Substitutions in a minibinder against Cas2

The starting design is a minibinder of 68 residues, with four strands followed by a helix. Its helix and first three strands lie mainly against the strands and adjoining loops of the target, the CRISPR-associated endoribonuclease Cas2 from Planctomycetota. Every structure and binding outcome described here is a computational prediction, not a measurement.

Target sequence: MSLRRQYLVSYDISDDKRRRKVFDFLRGQGDHAQFSVFFCQWNDRELVDARSELRSFIHQKEDQVLIVDLGRKPRALEACLEVLGKAYVASNRVFIV

Starting binder sequence: MEEEYIYSVKGLTFRTIKVGDTYYLELSVEKNGERKTWRAESTDLREMWRKAFLQVKAAAEFLLEEEQ

Structure prediction before any mutation:
């Protein structure tokens, strides 16, 4: 029954070790937009699992993770994506550093 | 040097620019014909992670105000 939905995920994590764990997890789950911001496509089961993993990585009092339900998954990111300037590569999420 | 990167999904547009040592971050959201824009800048990459998070928080609150 559960269809995939688009989620905007961002985090504020103070500890470098915990932040790396969250970053690495989300990088395997979805597309890295910029800095602490990811887009993930999850069905209900995958979302439950992702919440569980994220809770295990963070400090309940110091850290915060936002998961925003953006609705039904678009057919492809490229259909929803406008790129100006440097070309976007979906598997290569470049922070401009 | 100016490098610009724009990422848009579901009416949210993220724009990142680095000029010299300064990172600029812009998040724009369009909802019901109304557009809101948040801007942040810093020379510190760690600060940009926090500022990006704060922009997402603000945008989520705006999007959810009248969302179904």
């Amino acid at each position: 029954m559960s269809l995939r939905r688009q989620y905007l995920v961002s985090y504020d994590i103070s500890d470098d070790k915990r932040r790396r764990k969250v970053f690495d997890f989300l990088r395997g789950q979805g597309d890295h937009a910029q800095f602490s911001v990811f887009f993930c496509q999850w069905n209900d089961r995958e979302l439950v699992d992702a919440r569980s993993e994220l809770r295990s990585f963070i400090h309940q009092k110091e850290d915060q993770v936002l998961i925003v339900d953006l609705g039904r998954k678009p057919r492809a990111l490229e259909a929803c994506l406008e790129v100006l300037g440097k070309a976007y590569v979906a598997s290569n999420r470049v922070f401009i550093v | 040097m100016e490098e610009e990167y724009i990422y848009s999904v579901k009416g949210l547009t993220f724009r990142t620019i680095k000029v010299g040592d300064t990172y600029y971050l812009e998040l724009s959201v369009e909802k019901n014909g109304e557009r809101k824009t948040w801007r942040a800048e810093s020379t510190d990459l760690r600060e940009m992670w926090r500022k990006a998070f704060l922009q997402v928080k603000a945008a989520a609150e705006f999007l959810l105000e009248e969302e179904q």

The binder's Tyr23, Leu25, Leu45, Met48, Trp49 and Ala52 gather around the target's Phe35, in a loop. Further along the binder's helix, Phe53, Val56, Lys57 and Ala60 run across the target's strands, while Arg46 and Arg50 form salt bridges with the target's Asp16 and Asp12. Each step makes substitutions in the baseline, the best design so far, and is compared with it. Substituted residues always belong to the binder, and the residues they touch belong to the target.

Step 1 changes Ala58 to Glu, at a helix position with no steady target contact. Modeling suggests that the binder loses a great deal of affinity, and the substitution is dropped. The variant cannot be placed reliably on the target. Contacts do not explain this, though a charged side chain here might disturb the binder's own packing.

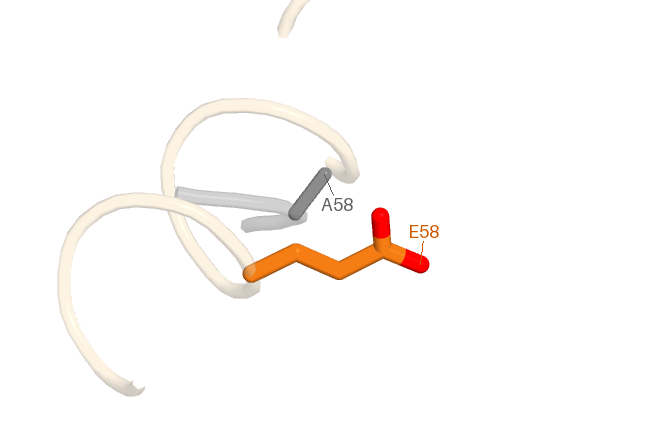
Ala58 to Glu, with no target residue near enough to draw; close-ups show old side chains in gray, new ones in orange and target residues in blue. The close-ups each come from a single predicted structure, whose polar contacts are dashed; the text follows the consensus of the predictions, so the two can differ.

Step 2 changes Val9 to Arg, Lys36 to Leu and Trp49 to His. Val9, in the first strand, rests on Gln6 and Phe39, and Lys36, in the fourth, has no steady contact. Trp49, in the helix, lies against Arg19 and Phe35 and hydrogen-bonds through its backbone to Ser36. With these substitutions, predicted binding comes out stronger, and all three enter the baseline. Arg9 keeps the valine's partners and adds a salt bridge to Asp31. His49 gives up Arg19 but gains packing and another hydrogen bond at Ser36, while Leu36 makes no steady contact. The new polar pairings are plausible contributors, but neither is tested alone.

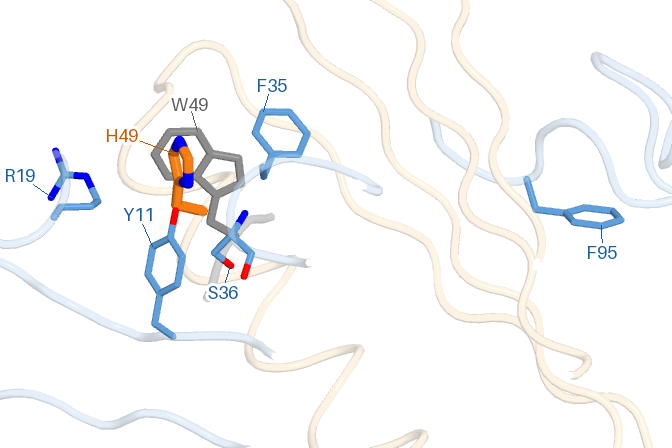
Trp49 to His, with the target's Tyr11, Arg19, Phe35, Ser36 and Phe95.

Step 3 changes Glu4 to Asn, Thr16 to Ala and Ala52 to Met. Glu4, in the first strand, only grazes Ala87; Thr16 in the second strand and Ala52 in the helix both touch Phe35. Computed ranking places the variant far below the baseline, and it is discarded. No dependable pose emerges. Reshaping two sides of the Phe35 pocket at once may be responsible.

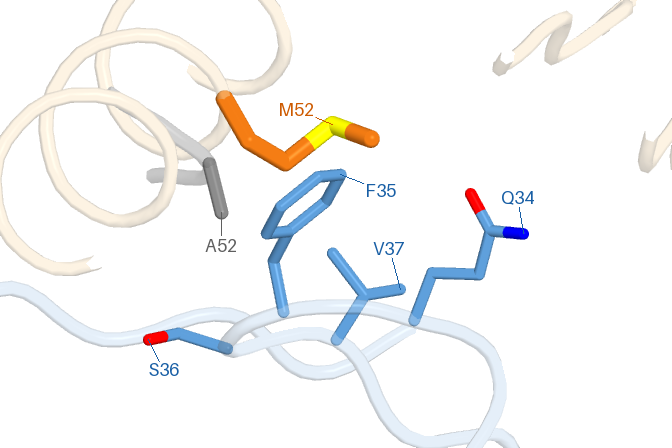
Ala52 to Met, with the target's Gln34, Phe35, Ser36 and Val37.

Step 4 changes Arg39 to Gln, Ala52 to Gln and Gln55 to Leu. Arg39, in the fourth strand, has no steady contact; in the helix, Ala52 touches Phe35 and Gln55 brushes Gln34. The models suggest that the binder retains its affinity, and the baseline stands. Gln52 hydrogen-bonds to Gln34 and lies against Phe35 and Val37, while the other two make no steady contact. Position 52 can apparently hold a longer side chain, so size alone is unlikely to explain step 3.

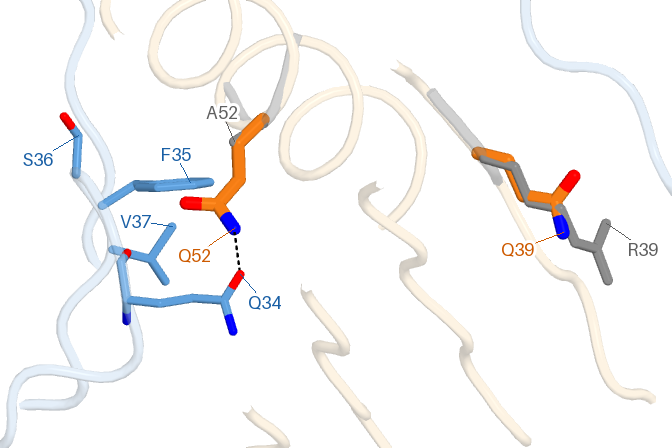
Ala52 to Gln and Arg39 to Gln, with the old binder laid onto the new pose and the target's Gln34 to Val37.

Step 5 changes Ala60 to Ser, where the helix meets Val68. With serine, predicted binding comes out about equal, so alanine stays. Ser60 also touches Val68, and so small a change in size probably leaves the packing much as it was.

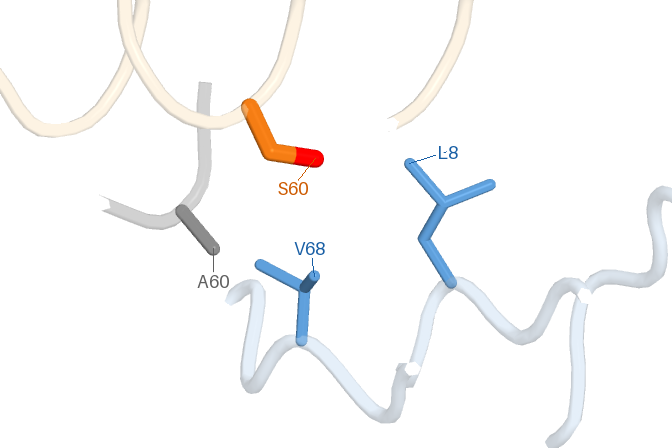
Ala60 to Ser, with the target's Leu8 and Val68.

Step 6 changes Arg15 to Leu, Ala40 to Val and Glu41 to Gly. Arg15, in the second strand, grazes Gln34, and the two fourth-strand residues have no steady contact. The prediction puts the variant below the baseline, and it is not kept. None of the new residues steadily touches the target. The cost may lie within the binder, since glycine tends to destabilize strands.

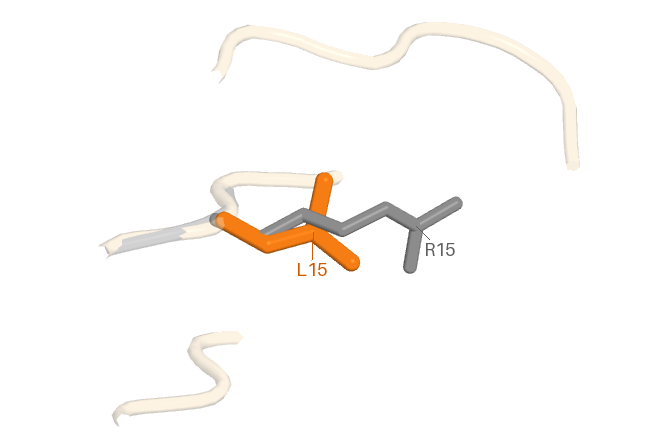
Arg15 to Leu, with the old binder laid onto the new pose and no target residue near enough to draw.

Step 7 changes Phe53 to Val. This helix residue spreads its ring across Ser10, Tyr11, Asp12, Gln64 and Leu66. Modeling suggests that the binder loses affinity, so phenylalanine remains. Val53 only skims Ser10, Tyr11, Asp12 and Ser36, and appears too short to fill the site.

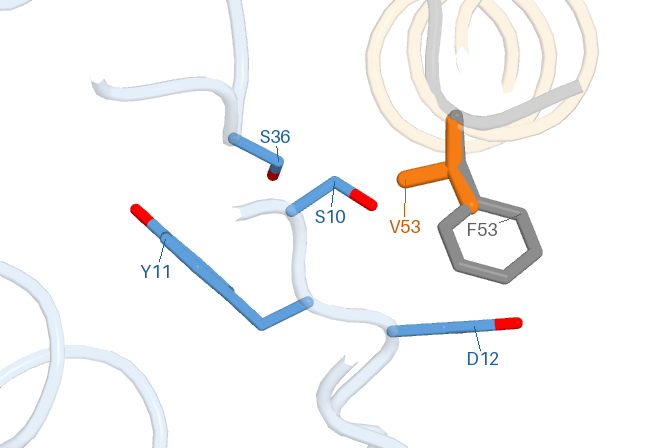
Phe53 to Val, with the old binder laid onto the new pose and the target's Ser10, Tyr11, Asp12 and Ser36.

Step 8 changes Leu12 to Val, Arg15 to Thr and Arg39 to Tyr. In the second strand, Leu12 lightly touches Leu8 and Phe39, and Arg15 grazes Gln34; Arg39 has no steady contact. With this set, binding is predicted to be weaker, and the baseline is unchanged. Val12 settles against Phe39 and Leu70, while Thr15 and Tyr39 have no steady partner. The pose shifts and the binder's Arg9 leaves Gln6, which may offset the added packing.

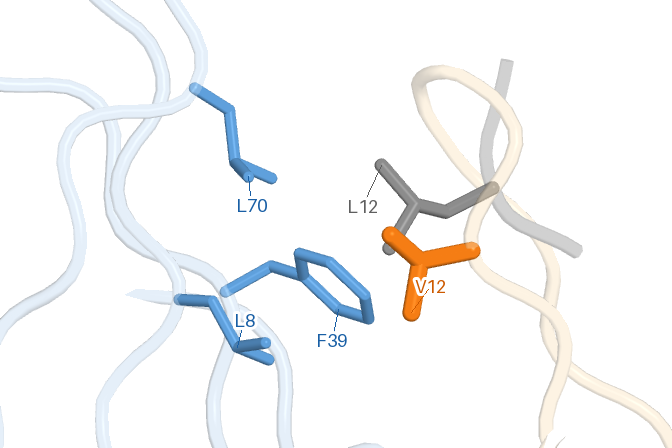
Leu12 to Val, with the target's Leu8, Phe39 and Leu70.

Step 9 changes Phe53 to Leu, replacing the ring that covers Ser10 to Asp12, Gln64 and Leu66. The computed comparison places it level with the baseline, which keeps phenylalanine. Leu53 holds all those partners except Ser10. Taken with valine, this suggests that nonpolar reach matters here more than aromaticity.

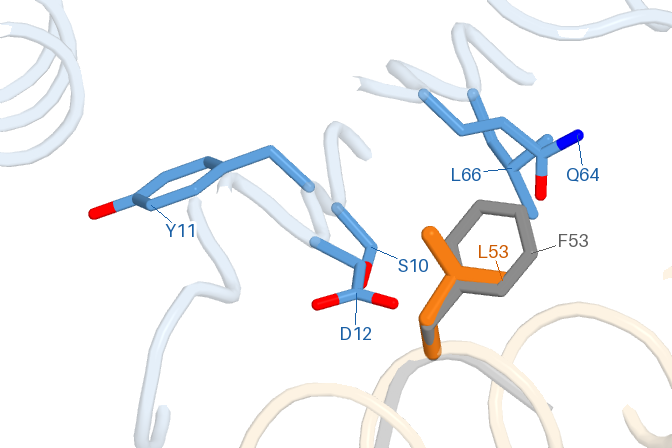
Phe53 to Leu, with the old binder laid onto the new pose and the target's Ser10, Tyr11, Asp12, Gln64 and Leu66.

Step 10 changes Ile17 to Asn, at a second-strand position with no steady contact. The models indicate that affinity is retained, and the substitution is not adopted. Asn17 has no steady partner either, which probably explains the tolerance.

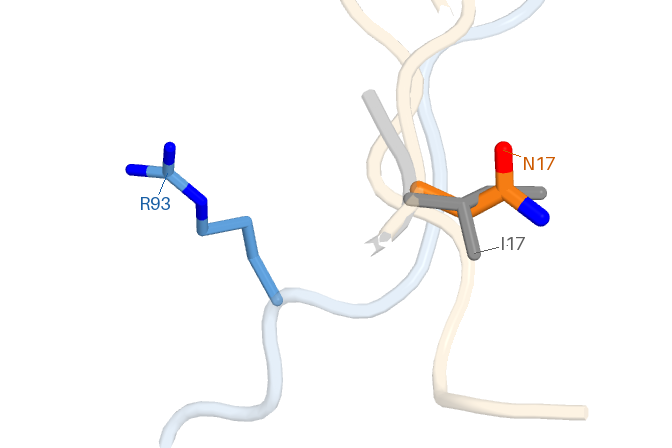
Ile17 to Asn, with the target's Arg93.

Step 11 changes Tyr5 to Met, Arg15 to Asp and Lys57 to Phe. Tyr5, in the first strand, brushes His32 and Ala33, Arg15 grazes Gln34, and Lys57 in the helix rests on Leu66. With these three, modeled binding comes out weaker, and they are dropped. Phe57 adds Tyr88 as a partner, while Met5 and Asp15 stay marginal, so the contacts offer no clear cause.

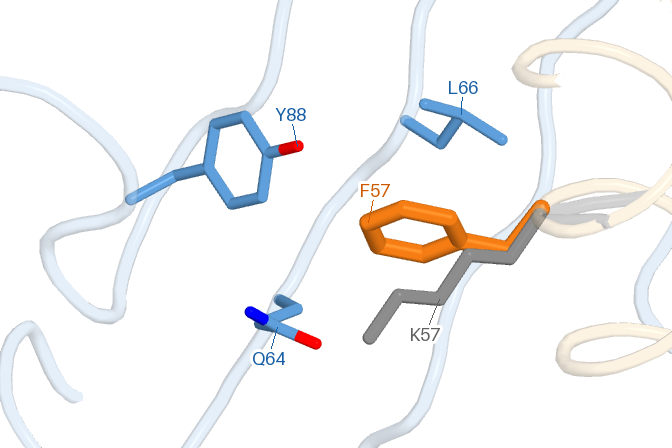
Lys57 to Phe, with the old binder laid onto the new pose and the target's Gln64, Leu66 and Tyr88.

Step 12 changes Arg9 back to Val, Glu26 to Asp and Val56 to Leu. Arg9 touches Gln6 and Phe39 and pairs with Asp31, Glu26 in the third strand grazes Gln34, and Val56 in the helix sits on Leu8, Ser10 and Val37. The variant ranks below the baseline in the prediction and is set aside. Val9 touches Phe39 and Leu70 but cannot form the salt bridge, Asp26 has no steady contact, and Leu56 keeps only Leu8. The binder's Lys57 and Ala60 also lose their contacts, so both lost charge pairing and poorer helix seating could contribute.

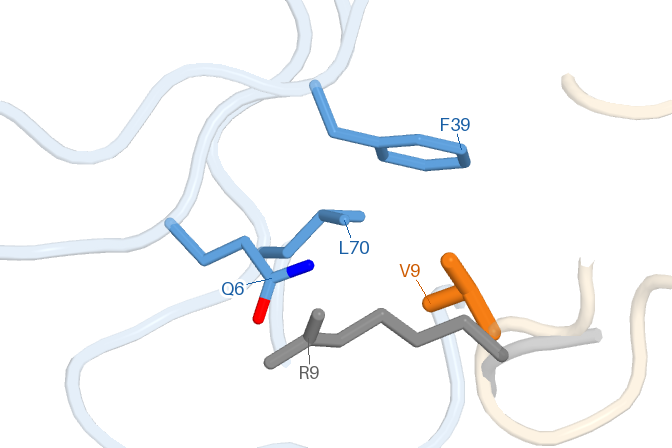
Arg9 to Val, with the old binder laid onto the new pose and the target's Gln6, Phe39 and Leu70.

Step 13 changes Ala60 to Leu, at the helix position facing Val68. Modeling suggests that the binder gains a great deal of affinity, and this becomes the baseline. Leu60 still rests on Val68, but the pose shifts. The binder's His49 now packs against and hydrogen-bonds to the target's Tyr11, and its Arg15 backbone bonds to the target's Gln34, while its Thr16 and Ala52 leave Phe35. Leucine probably fills nonpolar space that alanine and serine leave open, reseating the whole binder.

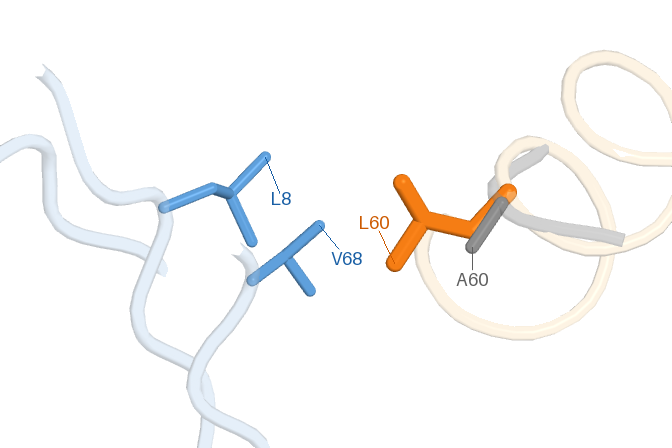
Ala60 to Leu, with the old binder laid onto the new pose and the target's Leu8 and Val68.

Step 14 changes Tyr7 to Phe, Leu12 to Val and Leu60 to Met. Tyr7, in the first strand, hydrogen-bonds to Asp31 and also lies on Ala33 and Phe39; Leu12 grazes Leu8, and Leu60 touches Val68. With these substitutions, predicted binding is far weaker, and none is kept. Phe7 retains the packing but lacks the hydroxyl to bond with Asp31, Val12 has no steady contact, and Met60 stays on Val68. Several contact changes from step 13 reverse, suggesting a less favorable seating, though the blame cannot be apportioned.

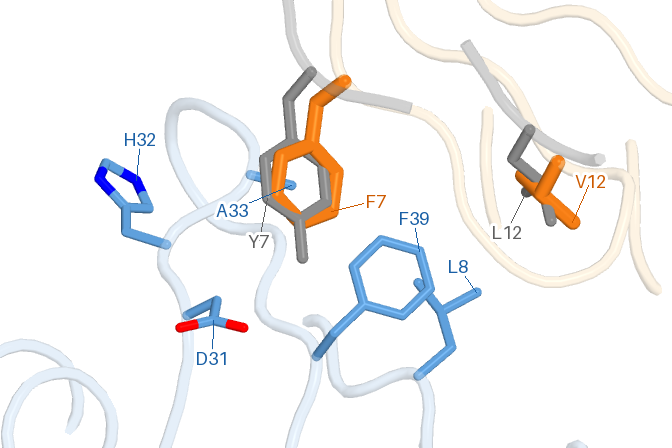
Tyr7 to Phe and Leu12 to Val, with the target's Leu8, Asp31, His32, Ala33 and Phe39.

Step 15 changes Lys10 to Phe, Arg15 to Ser and Arg50 to Lys. Lys10, in a loop, lies against Gln6 and Leu70, Arg15 makes its backbone bond to Gln34, and Arg50 in the helix pairs with Asp12. Computed ranking puts the variant far below the baseline, which stands. Phe10 and Lys50 preserve their contacts, but Ser15 only brushes Gln34, and the binder's Arg9 and Leu64 lose the target's Gln6 and Pro74, respectively. These scattered losses may reflect a poorer overall fit.

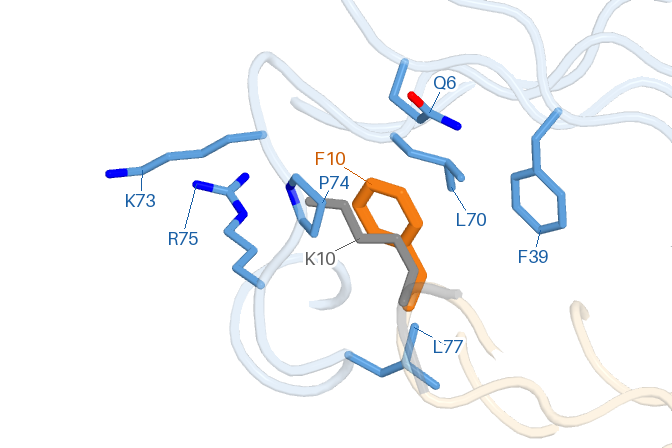
Lys10 to Phe, with the old binder laid onto the new pose and target residues including Gln6, Phe39, Leu70 and Pro74.

Step 16 changes Leu60 to Ile, again opposite Val68. The models suggest that the binder holds its affinity, and leucine stays. Ile60 keeps the contact and the pose is preserved, consistent with a site that accepts either branched nonpolar side chain of this size.

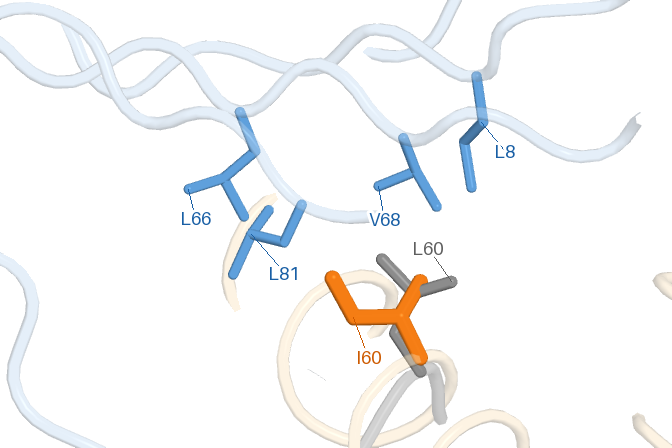
Leu60 to Ile, with the target's Leu8, Leu66, Val68 and Leu81.

Step 17 changes Lys10 to Leu, Met48 to Tyr and Lys57 to Asp. Lys10 touches Gln6 and Leu70, and Met48 in the helix touches Phe35. Lys57 now lies along Tyr88 and Ala90 and hydrogen-bonds to the Val89 backbone. With this set, computed binding comes out far weaker, and it is discarded. There is no reliable pose to inspect. Tyrosine might crowd Phe35, and a short, negative aspartate is unlikely to reproduce lysine's contacts.

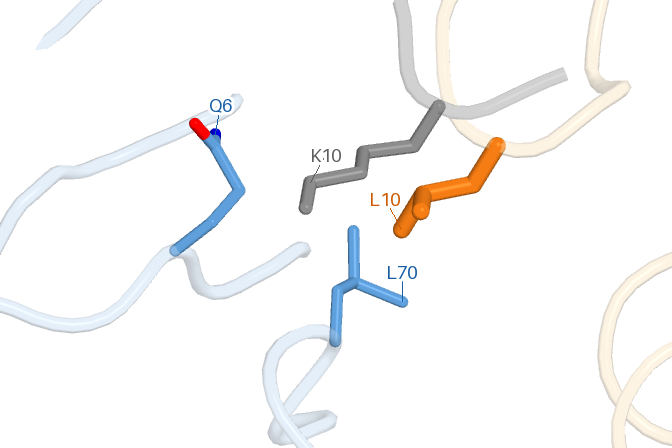
Lys10 to Leu, with the variant laid onto the earlier design's pose and the target's Gln6 and Leu70.

Step 18 changes Tyr23 to Glu, Phe53 to Arg and Glu61 to Gln. Tyr23, in the third strand, touches Phe35, and Phe53 covers Ser10 to Asp12, Gln64 and Leu66. Glu61, in the helix, hydrogen-bonds to Tyr88 and Ser91. The prediction places the variant far below the baseline, so it is dropped. Its placement on the target is uncertain. Putting charges into two packed aromatic positions is a plausible cause.

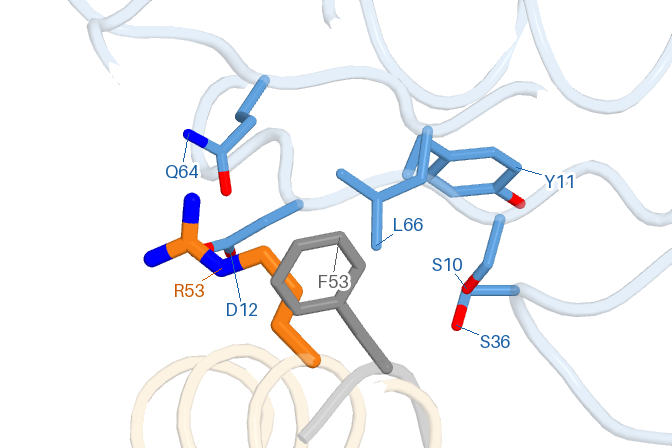
Phe53 to Arg, with the variant laid onto the earlier design's pose and the target's Ser10, Tyr11, Asp12, Ser36, Gln64 and Leu66.

Step 19 changes Leu12 to Lys, where the second strand lightly touches Leu8. Modeling suggests a large loss of affinity, and leucine is retained. Lys12 only skims Phe39, and in the shifted pose the binder's His49 and Leu64 lose the target's Tyr11 and Pro74, respectively. A charge may sit badly in these nonpolar surroundings, or leucine may support the binder's fold.

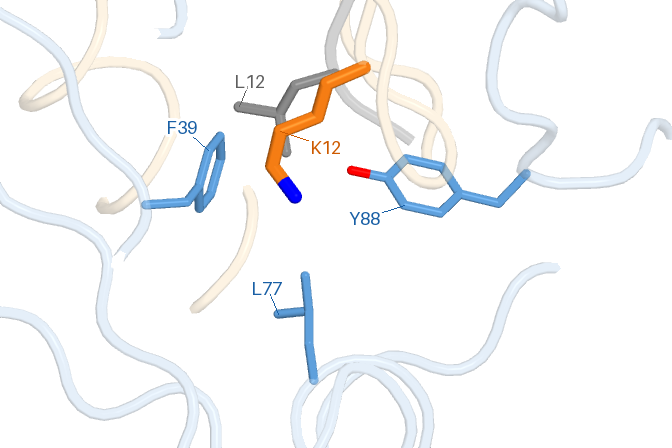
Leu12 to Lys, with the old binder laid onto the new pose and the target's Phe39, Leu77 and Tyr88.

The best design is the one from step 13, carrying Val9 to Arg, Lys36 to Leu, Trp49 to His and Ala60 to Leu. It is predicted to bind far better than the start, with a confidently modeled interface.

Final binder sequence: MEEEYIYSRKGLTFRTIKVGDTYYLELSVEKNGERLTWRAESTDLREMHRKAFLQVKAALEFLLEEEQ

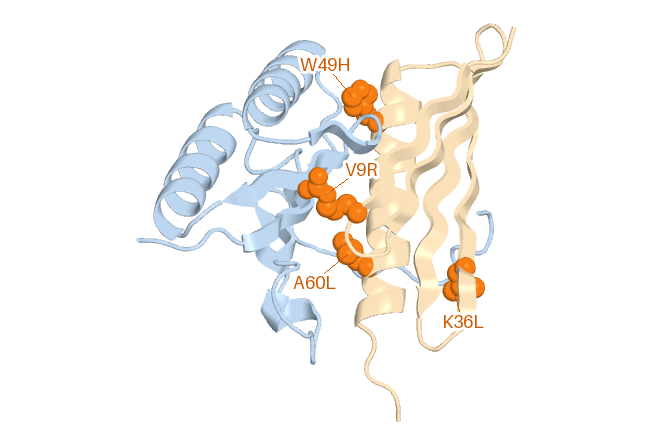
The whole final complex, with the target in pale blue, the binder in pale orange and the side chains that differ from the start as orange spheres.

The predictions favor a binder whose helix fills the target's strand surface with nonpolar side chains. The clearest evidence is for leucine or isoleucine at binder position 60, against the target's Val68, and phenylalanine or leucine at 53, over the target's Tyr11 and Leu66. The binder's Phe14 and Val56 extend that packing, and its Tyr23, Leu25, Leu45 and Met48 surround the target's Phe35, though none of these is tested alone.

The favored design also has polar partners around this core. The binder's Tyr7 and Arg9 meet the target's Asp31, its Arg46 and Arg50 pair with Asp16 and Asp12, its His49 bonds to Tyr11 and Ser36, and its Lys57 and Glu61 hold the target loop from Tyr88 to Ser91. Their individual worth remains unresolved. The predictions argue against small side chains at binder positions 53 and 60, lysine at 12 and glutamate at 58. Those last two show that a position with little or no target contact is not necessarily free to change.